Q: What surface of the bacterial ribonuclease VapC does this 92-residue minibinder cover?

The target is: MRACTAWILDANVVSEMMRPAPEPKVARFLDGIAAEGIGFSAVTVWEVVDGIGRLDPGRRRDDLTERFQGIVDDLFEERIFDWTAADARACALILETKRRRGEPLDDHLPDAMIAGTAVSHGLRIVTRNERDFRNTGAATVNPWTQTRIAG

The starting binder is: GDDEERRERRLIRFYRRQLELYERYINALERLAAGPRPEGTLQGDFDEALRRVRALLDGDFTEEDFEEFSRYFRRFIRQMARDYSRLLDEMN

The two are predicted to dock like this:
């Protein structure tokens, strides 16, 4: 558990922690799992930076950028996952499943890649939208609806 | 004064790290595409994406350069998802 990472964050969790007053349940959940190792996919980093970059230049965009810099600095000590051949194989199977179910792939490629990493490395995904990861084989936790008390 | 300049330097260092991660993302997409696929178009798209990100990483770039690449990269990601859907259909 020490040098390993057990958790991978979806972009919506990162976005929540960038808010001036993040949901306390989410903050407490992340605090509770921090010792187990929390990481990001490069996909998640792109999604957050791209979302910020769509904002008009100004104080709000600058503030969100600075907040994300702080999150990245605090959590990059934990892990940013490299994309492996095993991740690619897992992702390919996930994408094939989504295709057979008729899901639009151009809206789901980032989720499938995150899920591929999670399955390949045995990680749990922290996300608000567990439905986006159904039938991927990845375990998920929604900290907005999690009611259990840690320890 | 110097505080604004320090903030700008931190921002550019952050964007450089992001470009490094985007290079990894492009490589990940290329690895995902490594299965059976039509020769040509997909390969050329990865080469161009890598050329662009590496050009920025190999030198100095501005925030505008990063934003321009980010807009390009958004289009690239969307196109790759569509091409993958088509490629998977051809395999079946």
């Amino acid at each position: 558990m020490r040098a390993c990472t057990a958790w991978i964050l979806d972009a919506n969790v990162v976005s929540e922690m960038m808010r001036p007053a993040p949901e306390p349940k989410v903050a407490r959940f992340l605090d509770g799992i921090a010792a187990e190792g929390i990481g990001f996919s490069a996909v998640t980093v792109w999604e957050v930076v791209d979302g910020i970059g769509r904002l008009d230049p100004g104080r709000r965009r600058d503030d969100l950028t600075e907040r994300f810099q702080g999150i990245v600095d605090d959590l990059f000590e934990e892990r940013i996952f490299d994309w492996t051949a095993a991740d690619a194989r897992a992702c390919a199977l996930i994408l094939e499943t989504k295709r057979r179910r008729g899901e639009p792939l151009d809206d789901h490629l980032p989720d499938a890649m995150i899920a591929g990493t999670a399955v390949s490395h045995g990680l749990r995904i922290v996300t608000r939208n567990e439905r986006d990861f159904r039938n991927t084989g990845a375990a998920t936790v929604n900290p907005w609806t999690q009611t259990r008390i840690a320890g | 004064g110097d505080d604004e300049e320090r903030r700008e330097r931190r921002l550019i260092r952050f964007y450089r790290r992001q470009l490094e991660l985007y290079e990894r993302y492009i490589n990940a997409l290329e690895r995902l595409a490594a299965g059976p696929r039509p020769e040509g178009t997909l390969q050329g798209d990865f080469d161009e994406a890598l050329r662009r990100v590496r050009a920025l990483l190999d030198g100095d770039f501005t925030e505008e350069d990063f934003e321009e690449f980010s807009r390009y990269f958004r289009r690239f990601i969307r196109q790759m998802a569509r091409d993958y859907s088509r490629l998977l259909d051809e395999m079946n």

A: A mostly helical face. Binder helices 1 and 3 lie across the target's W46 and V49 and a hydrophobic patch around its L95, L109 and M113, with charged residues nearby. Nothing here is measured in a lab: the structures and the effect of every mutation are computed predictions.

Q: Binder A28 rests against target W83. True or false: with A to M at position 28, predicted binding falls below that of the start.

A: False; it is predicted to bind about as well, and the start remains the running best. Methionine adds a backbone hydrogen bond to target W83 and reaches M113, to no evident benefit.

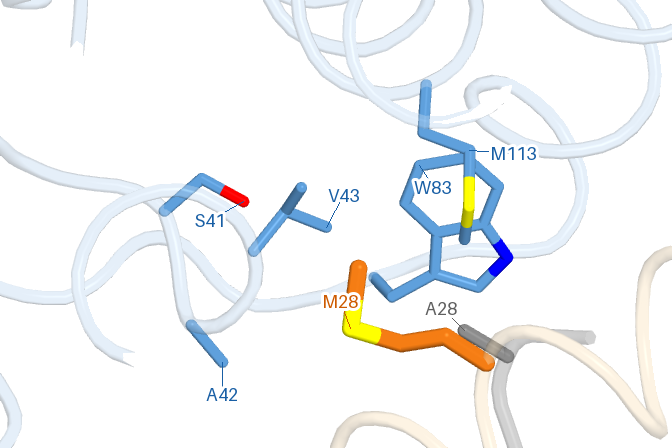
A to M at position 28, with the old side chain gray, the new one orange, and target residues including W83 and M113 blue. Here and below, any dashes link polar atoms that lie close in one sampled model; only those that persist from model to model count as bonds in the text.

Q: Binder G35, in helix 1, has no lasting target contact. What does G to L at position 35 do to affinity?

A: It raises predicted affinity and is kept. Leucine lies against target A88 and R89, probably extending the interface where glycine has no side chain to offer.

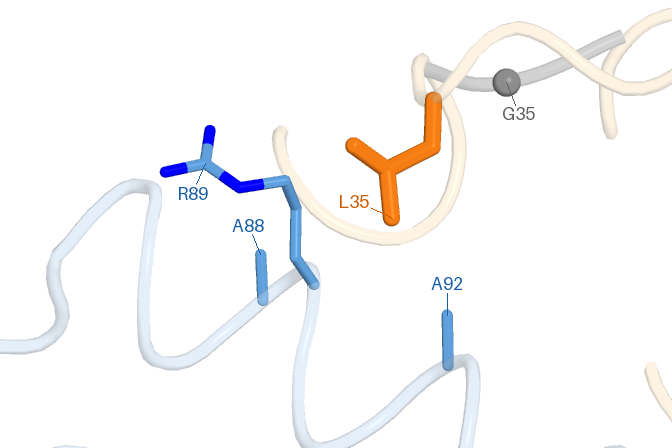
G to L at position 35, beside target A88, R89 and A92.

Q: Binder F14 sits against target F68, Q69 and V72. Tell me if F to Q at position 14 compromises binding.

A: Yes, predicted binding suffers, so phenylalanine stays. Glutamine touches target E66 and Q69 but leaves F68 and V72, suggesting that this hydrophobic contact matters.

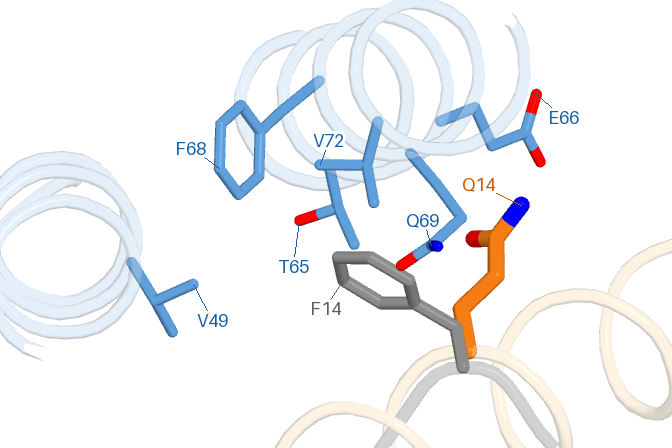
F to Q at position 14, near target E66, F68, Q69 and V72.

Q: Binder R31 hydrogen-bonds to the backbone of target W83, and binder S70 grazes target W46. With R to Q at position 31 and S to R at position 70, does the mutant hold on as well?

A: Yes, even better in the prediction, and both carry forward. Q31 bonds to the backbone of target A85. R70 lies on target W46, forms a salt bridge with D50 and bonds to the G53 backbone. That looks useful, though neither mutation can take sole credit.

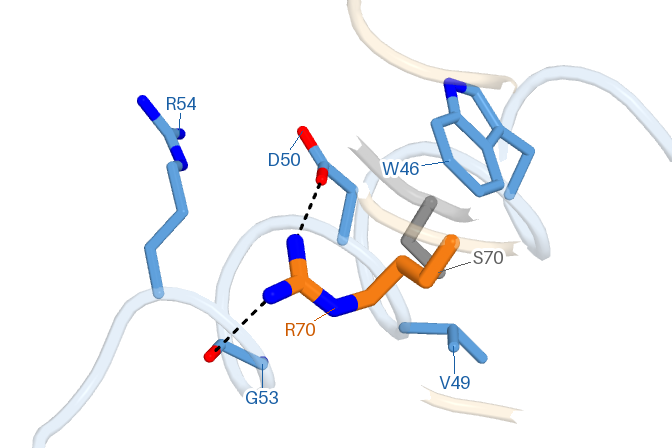
S to R at position 70, beside target W46, D50 and G53.

Q: Binder R7 forms a salt bridge with target E66. Is complex formation favored or disfavored by R to E at position 7?

A: Neither, as computed, so the running best stands. Glutamate finds no stable partner, which suggests the bridge contributes little.

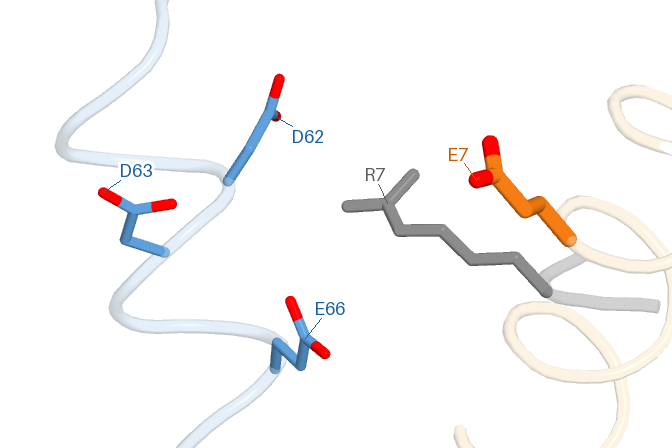
R to E at position 7, near target D62, D63 and E66.

Q: Binder F73, in helix 3, leans on target W46. Is F to N at position 73 an improvement over the running best?

A: No, it is a large predicted step backward and is dropped. Asparagine hardly reaches W46, and a small polar group is probably poor cover for that broad ring.

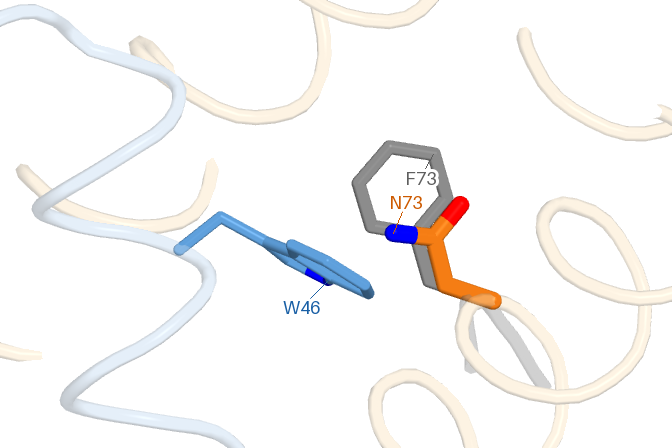
F to N at position 73, beside target W46.

Q: Binder R74 touches target W46, D50 and the like-charged R54, forming a salt bridge with D50. True or false: with R to N at position 74, the mutant binds less well than the running best.

A: True, by prediction, so arginine stays. Asparagine still touches D50 but loses the bridge and the other packing, which apparently outweigh any repulsion from R54.

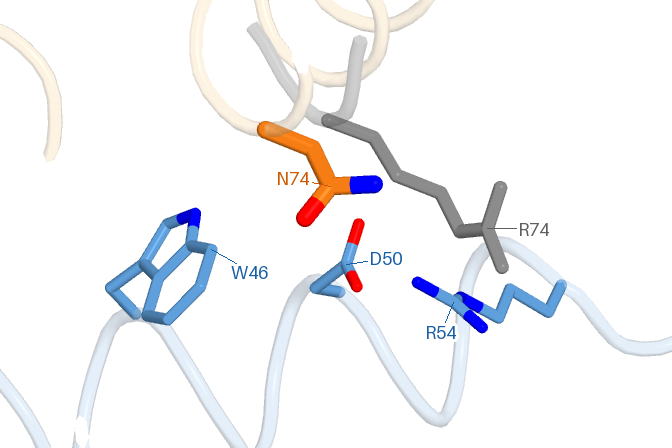
R to N at position 74, with target W46, D50 and R54.

Q: Back to binder F14, against target F68, Q69 and V72. Tell me what F to L at position 14 does to affinity.

A: It lowers predicted affinity sharply and is discarded. Leucine retains only Q69. Since glutamine also loses F68 and V72, the site seems to need the ring's reach and shape, beyond mere hydrophobicity.

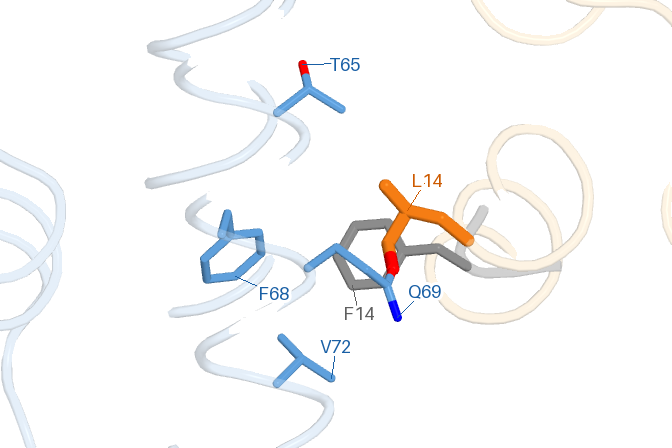
F to L at position 14, near target F68, Q69 and V72.

Q: Binder A81 nestles against target L109. Does A to S at position 81 compromise binding?

A: Yes, modelled binding weakens, and alanine stays. Serine only brushes L109; its hydroxyl likely suits that nonpolar neighbor poorly.

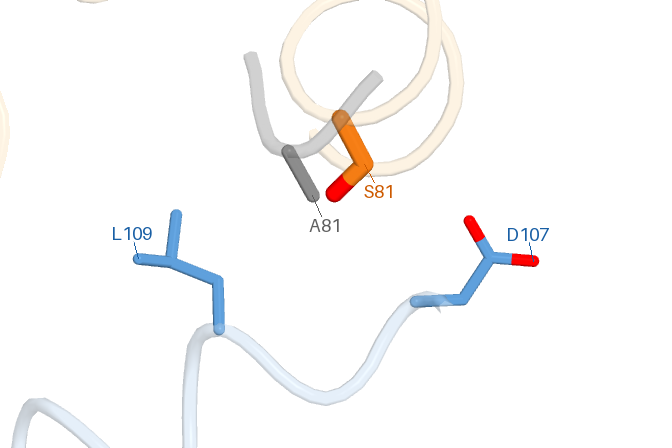
A to S at position 81, beside target D107 and L109.

Q: Binder R70 engages target W46, D50 and G53. With R to K at position 70, does the mutant still hold on as well?

A: No, its predicted hold is far weaker, so arginine remains. Lysine keeps the D50 salt bridge but loses the packing and the bond to the G53 backbone. Charge alone seems insufficient without arginine's flat, hydrogen-bonding guanidinium group.

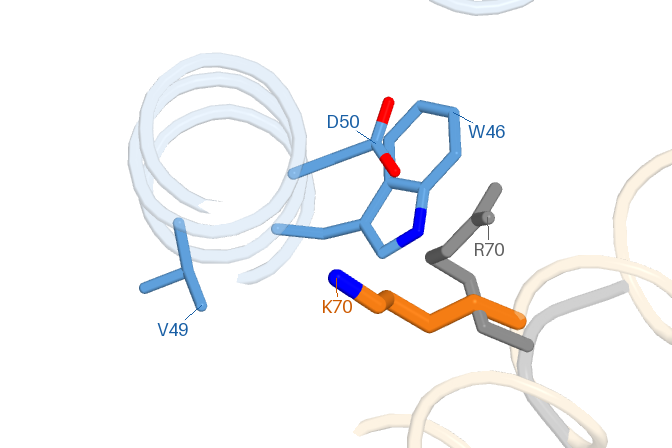
R to K at position 70, with the old binder overlaid on the new pose near target W46, V49 and D50.

Q: Binder L11 skims target T65 and Q69, while binder E67 pairs with target R61. Do L to N at position 11 and E to W at position 67 together favor or disfavor the complex?

A: They disfavor it in the prediction, and neither is kept. N11 remains marginal, while W67 trades the salt bridge for packing against target V49, G53 and R61. The lost bridge may matter, but the mutations' effects cannot be separated.

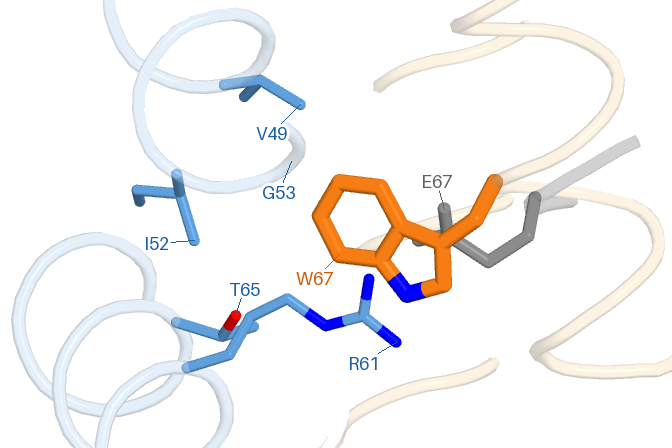
E to W at position 67, near target V49, G53 and R61.

Q: Binder Y22 presses on target W46. Does Y to A at position 22 improve on the running best?

A: Yes, it is a predicted improvement and carries forward. Alanine still touches W46, and binder Q18 now does too. Removing bulk may let helix 1 settle better around the ring.

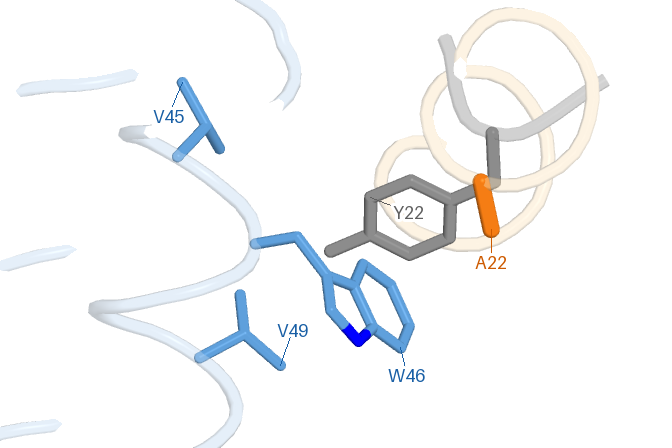
Y to A at position 22, beside target V45, W46 and V49.

Q: Binder L32 meets target A88, C91 and A92. True or false: with L to F at position 32, the binder no longer binds as well.

A: False; computed binding is about the same, and leucine stays. Phenylalanine gains target L95 and L109 but gives up A88, apparently an even trade.

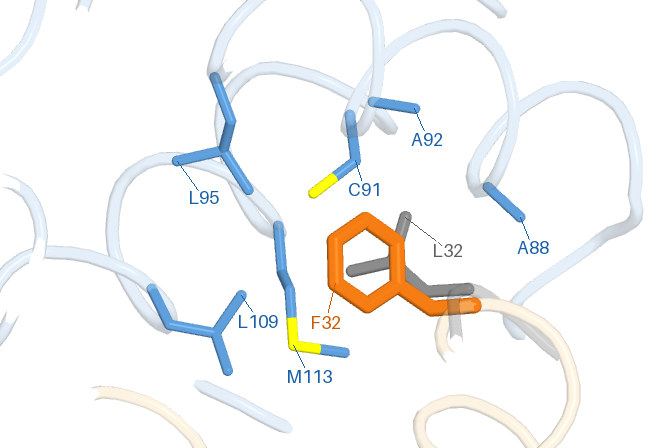
L to F at position 32, among target A88, C91, A92, L95 and L109.

Q: Binder F73 still leans on target W46. What does F to I at position 73 do to affinity?

A: It leaves predicted affinity essentially unchanged, so the running best stands. Isoleucine maintains the W46 packing that asparagine loses, implying that hydrophobic bulk suffices here, aromatic or not.

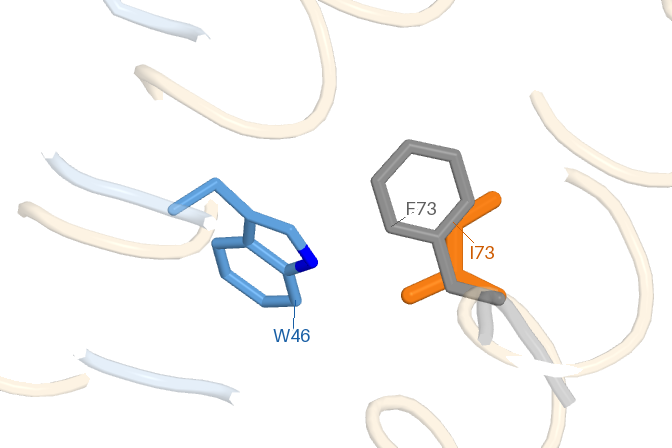
F to I at position 73, beside target W46.

Q: Binder Q18 lies against target W46 and V49. Tell me if Q to V at position 18 compromises binding.

A: It doesn't; predicted binding strengthens, and valine is adopted. It touches the same residues, so the contacts alone don't explain the gain, though a nonpolar side chain plausibly suits them better.

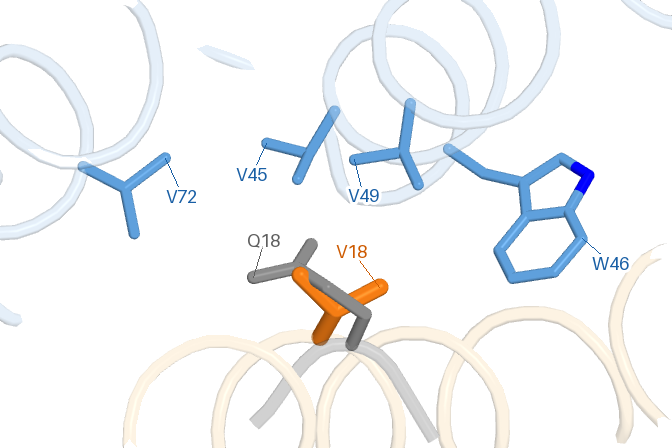
Q to V at position 18, near target W46 and V49.

Q: Binder L29 contacts target M113. After L to K at position 29, does the mutant hold on as well as before?

A: No, it is expected to hold on far less well, so leucine stays. Lysine loses M113 and only grazes target W83, while binder Y25 comes off target W46. A charge probably disrupts this hydrophobic patch.

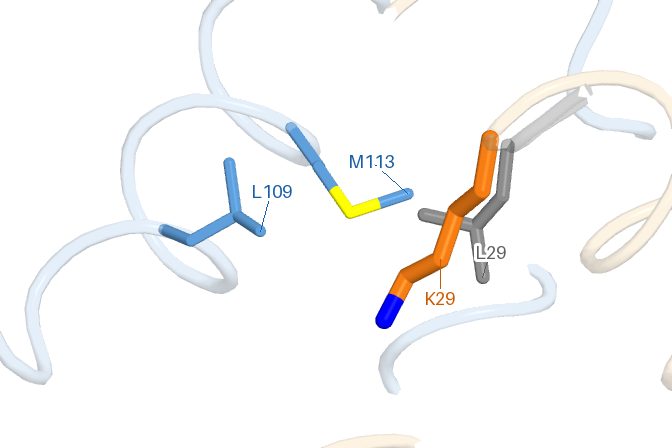
L to K at position 29, beside target L109 and M113.

Q: Binder F66 covers target V49, and binder R70 engages target W46, D50 and G53. Is complex formation favored or disfavored by F to H at position 66 with R to M at position 70?

A: Strongly disfavored, as modelled, and both are dropped. Histidine scarcely reaches V49. Methionine lies against W46, V49 and D50 but offers neither the salt bridge nor the backbone hydrogen bond. Either mutation, or both, could be responsible.

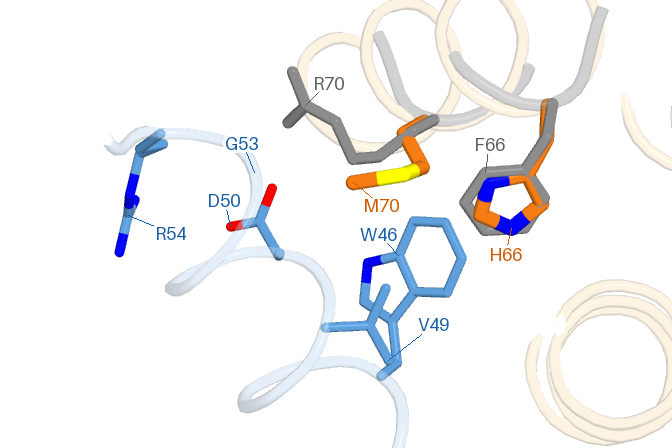
F to H at position 66 and R to M at position 70, near target W46, V49, D50 and G53.

Q: Binder R37, in a loop, just brushes target A92. Is R to D at position 37 an improvement over the running best?

A: Yes, predicted binding improves, and it is kept. Aspartate has no persistent target contact. A salt bridge appears elsewhere, between binder D89 and target R99, but nothing local explains the gain.

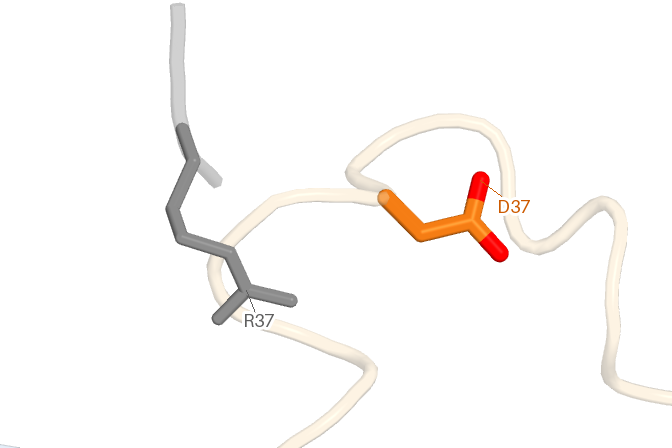
R to D at position 37, with the old binder overlaid on the new pose and no target residue close enough to draw.

Q: Which design is best overall?

A: The one combining G to L at position 35, R to Q at position 31, S to R at position 70, Y to A at position 22, Q to V at position 18 and R to D at position 37. It is predicted to bind far better than the start, with a confidently modelled interface.

Its sequence is: GDDEERRERRLIRFYRRVLELAERYINALEQLAALPDPEGTLQGDFDEALRRVRALLDGDFTEEDFEEFRRYFRRFIRQMARDYSRLLDEMN

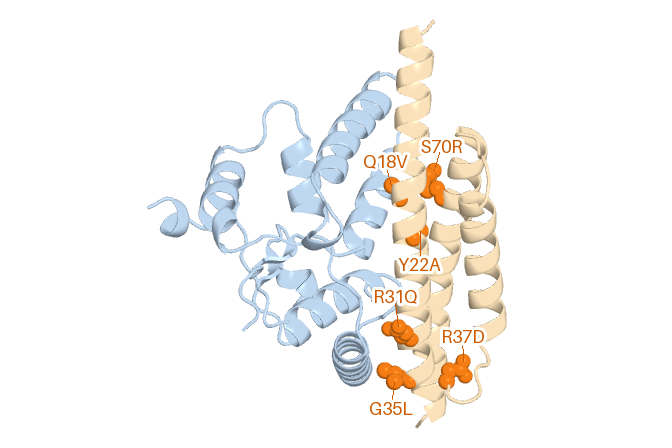
The whole final complex, with the target pale blue, the binder pale orange and side chains that differ from the start as orange spheres.

Q: What does this target want from a binder?

A: The predictions favor well-fitted nonpolar side chains around target W46 and V49: valine at binder position 18, a small alanine at 22, and phenylalanine or isoleucine at 73. They favor phenylalanine at 14 against target F68 and V72, leucine at 29 and alanine at 81 against target M113 and L109, and leucine at 35 beside target A88. Target D50 is best served by arginines at binder positions 70 and 74, which supply packing as well as charge. Aspartate is preferred to arginine at loop position 37, for unclear reasons, while positions 7, 28 and 32 tolerate the mutations tried.

The predictions argue against polar or charged replacements at binder positions 14, 29, 73 and 81, and against shortening the arginine at 74 to asparagine. Even conservative-looking swaps, leucine at 14 or lysine at 70, carry a large predicted cost.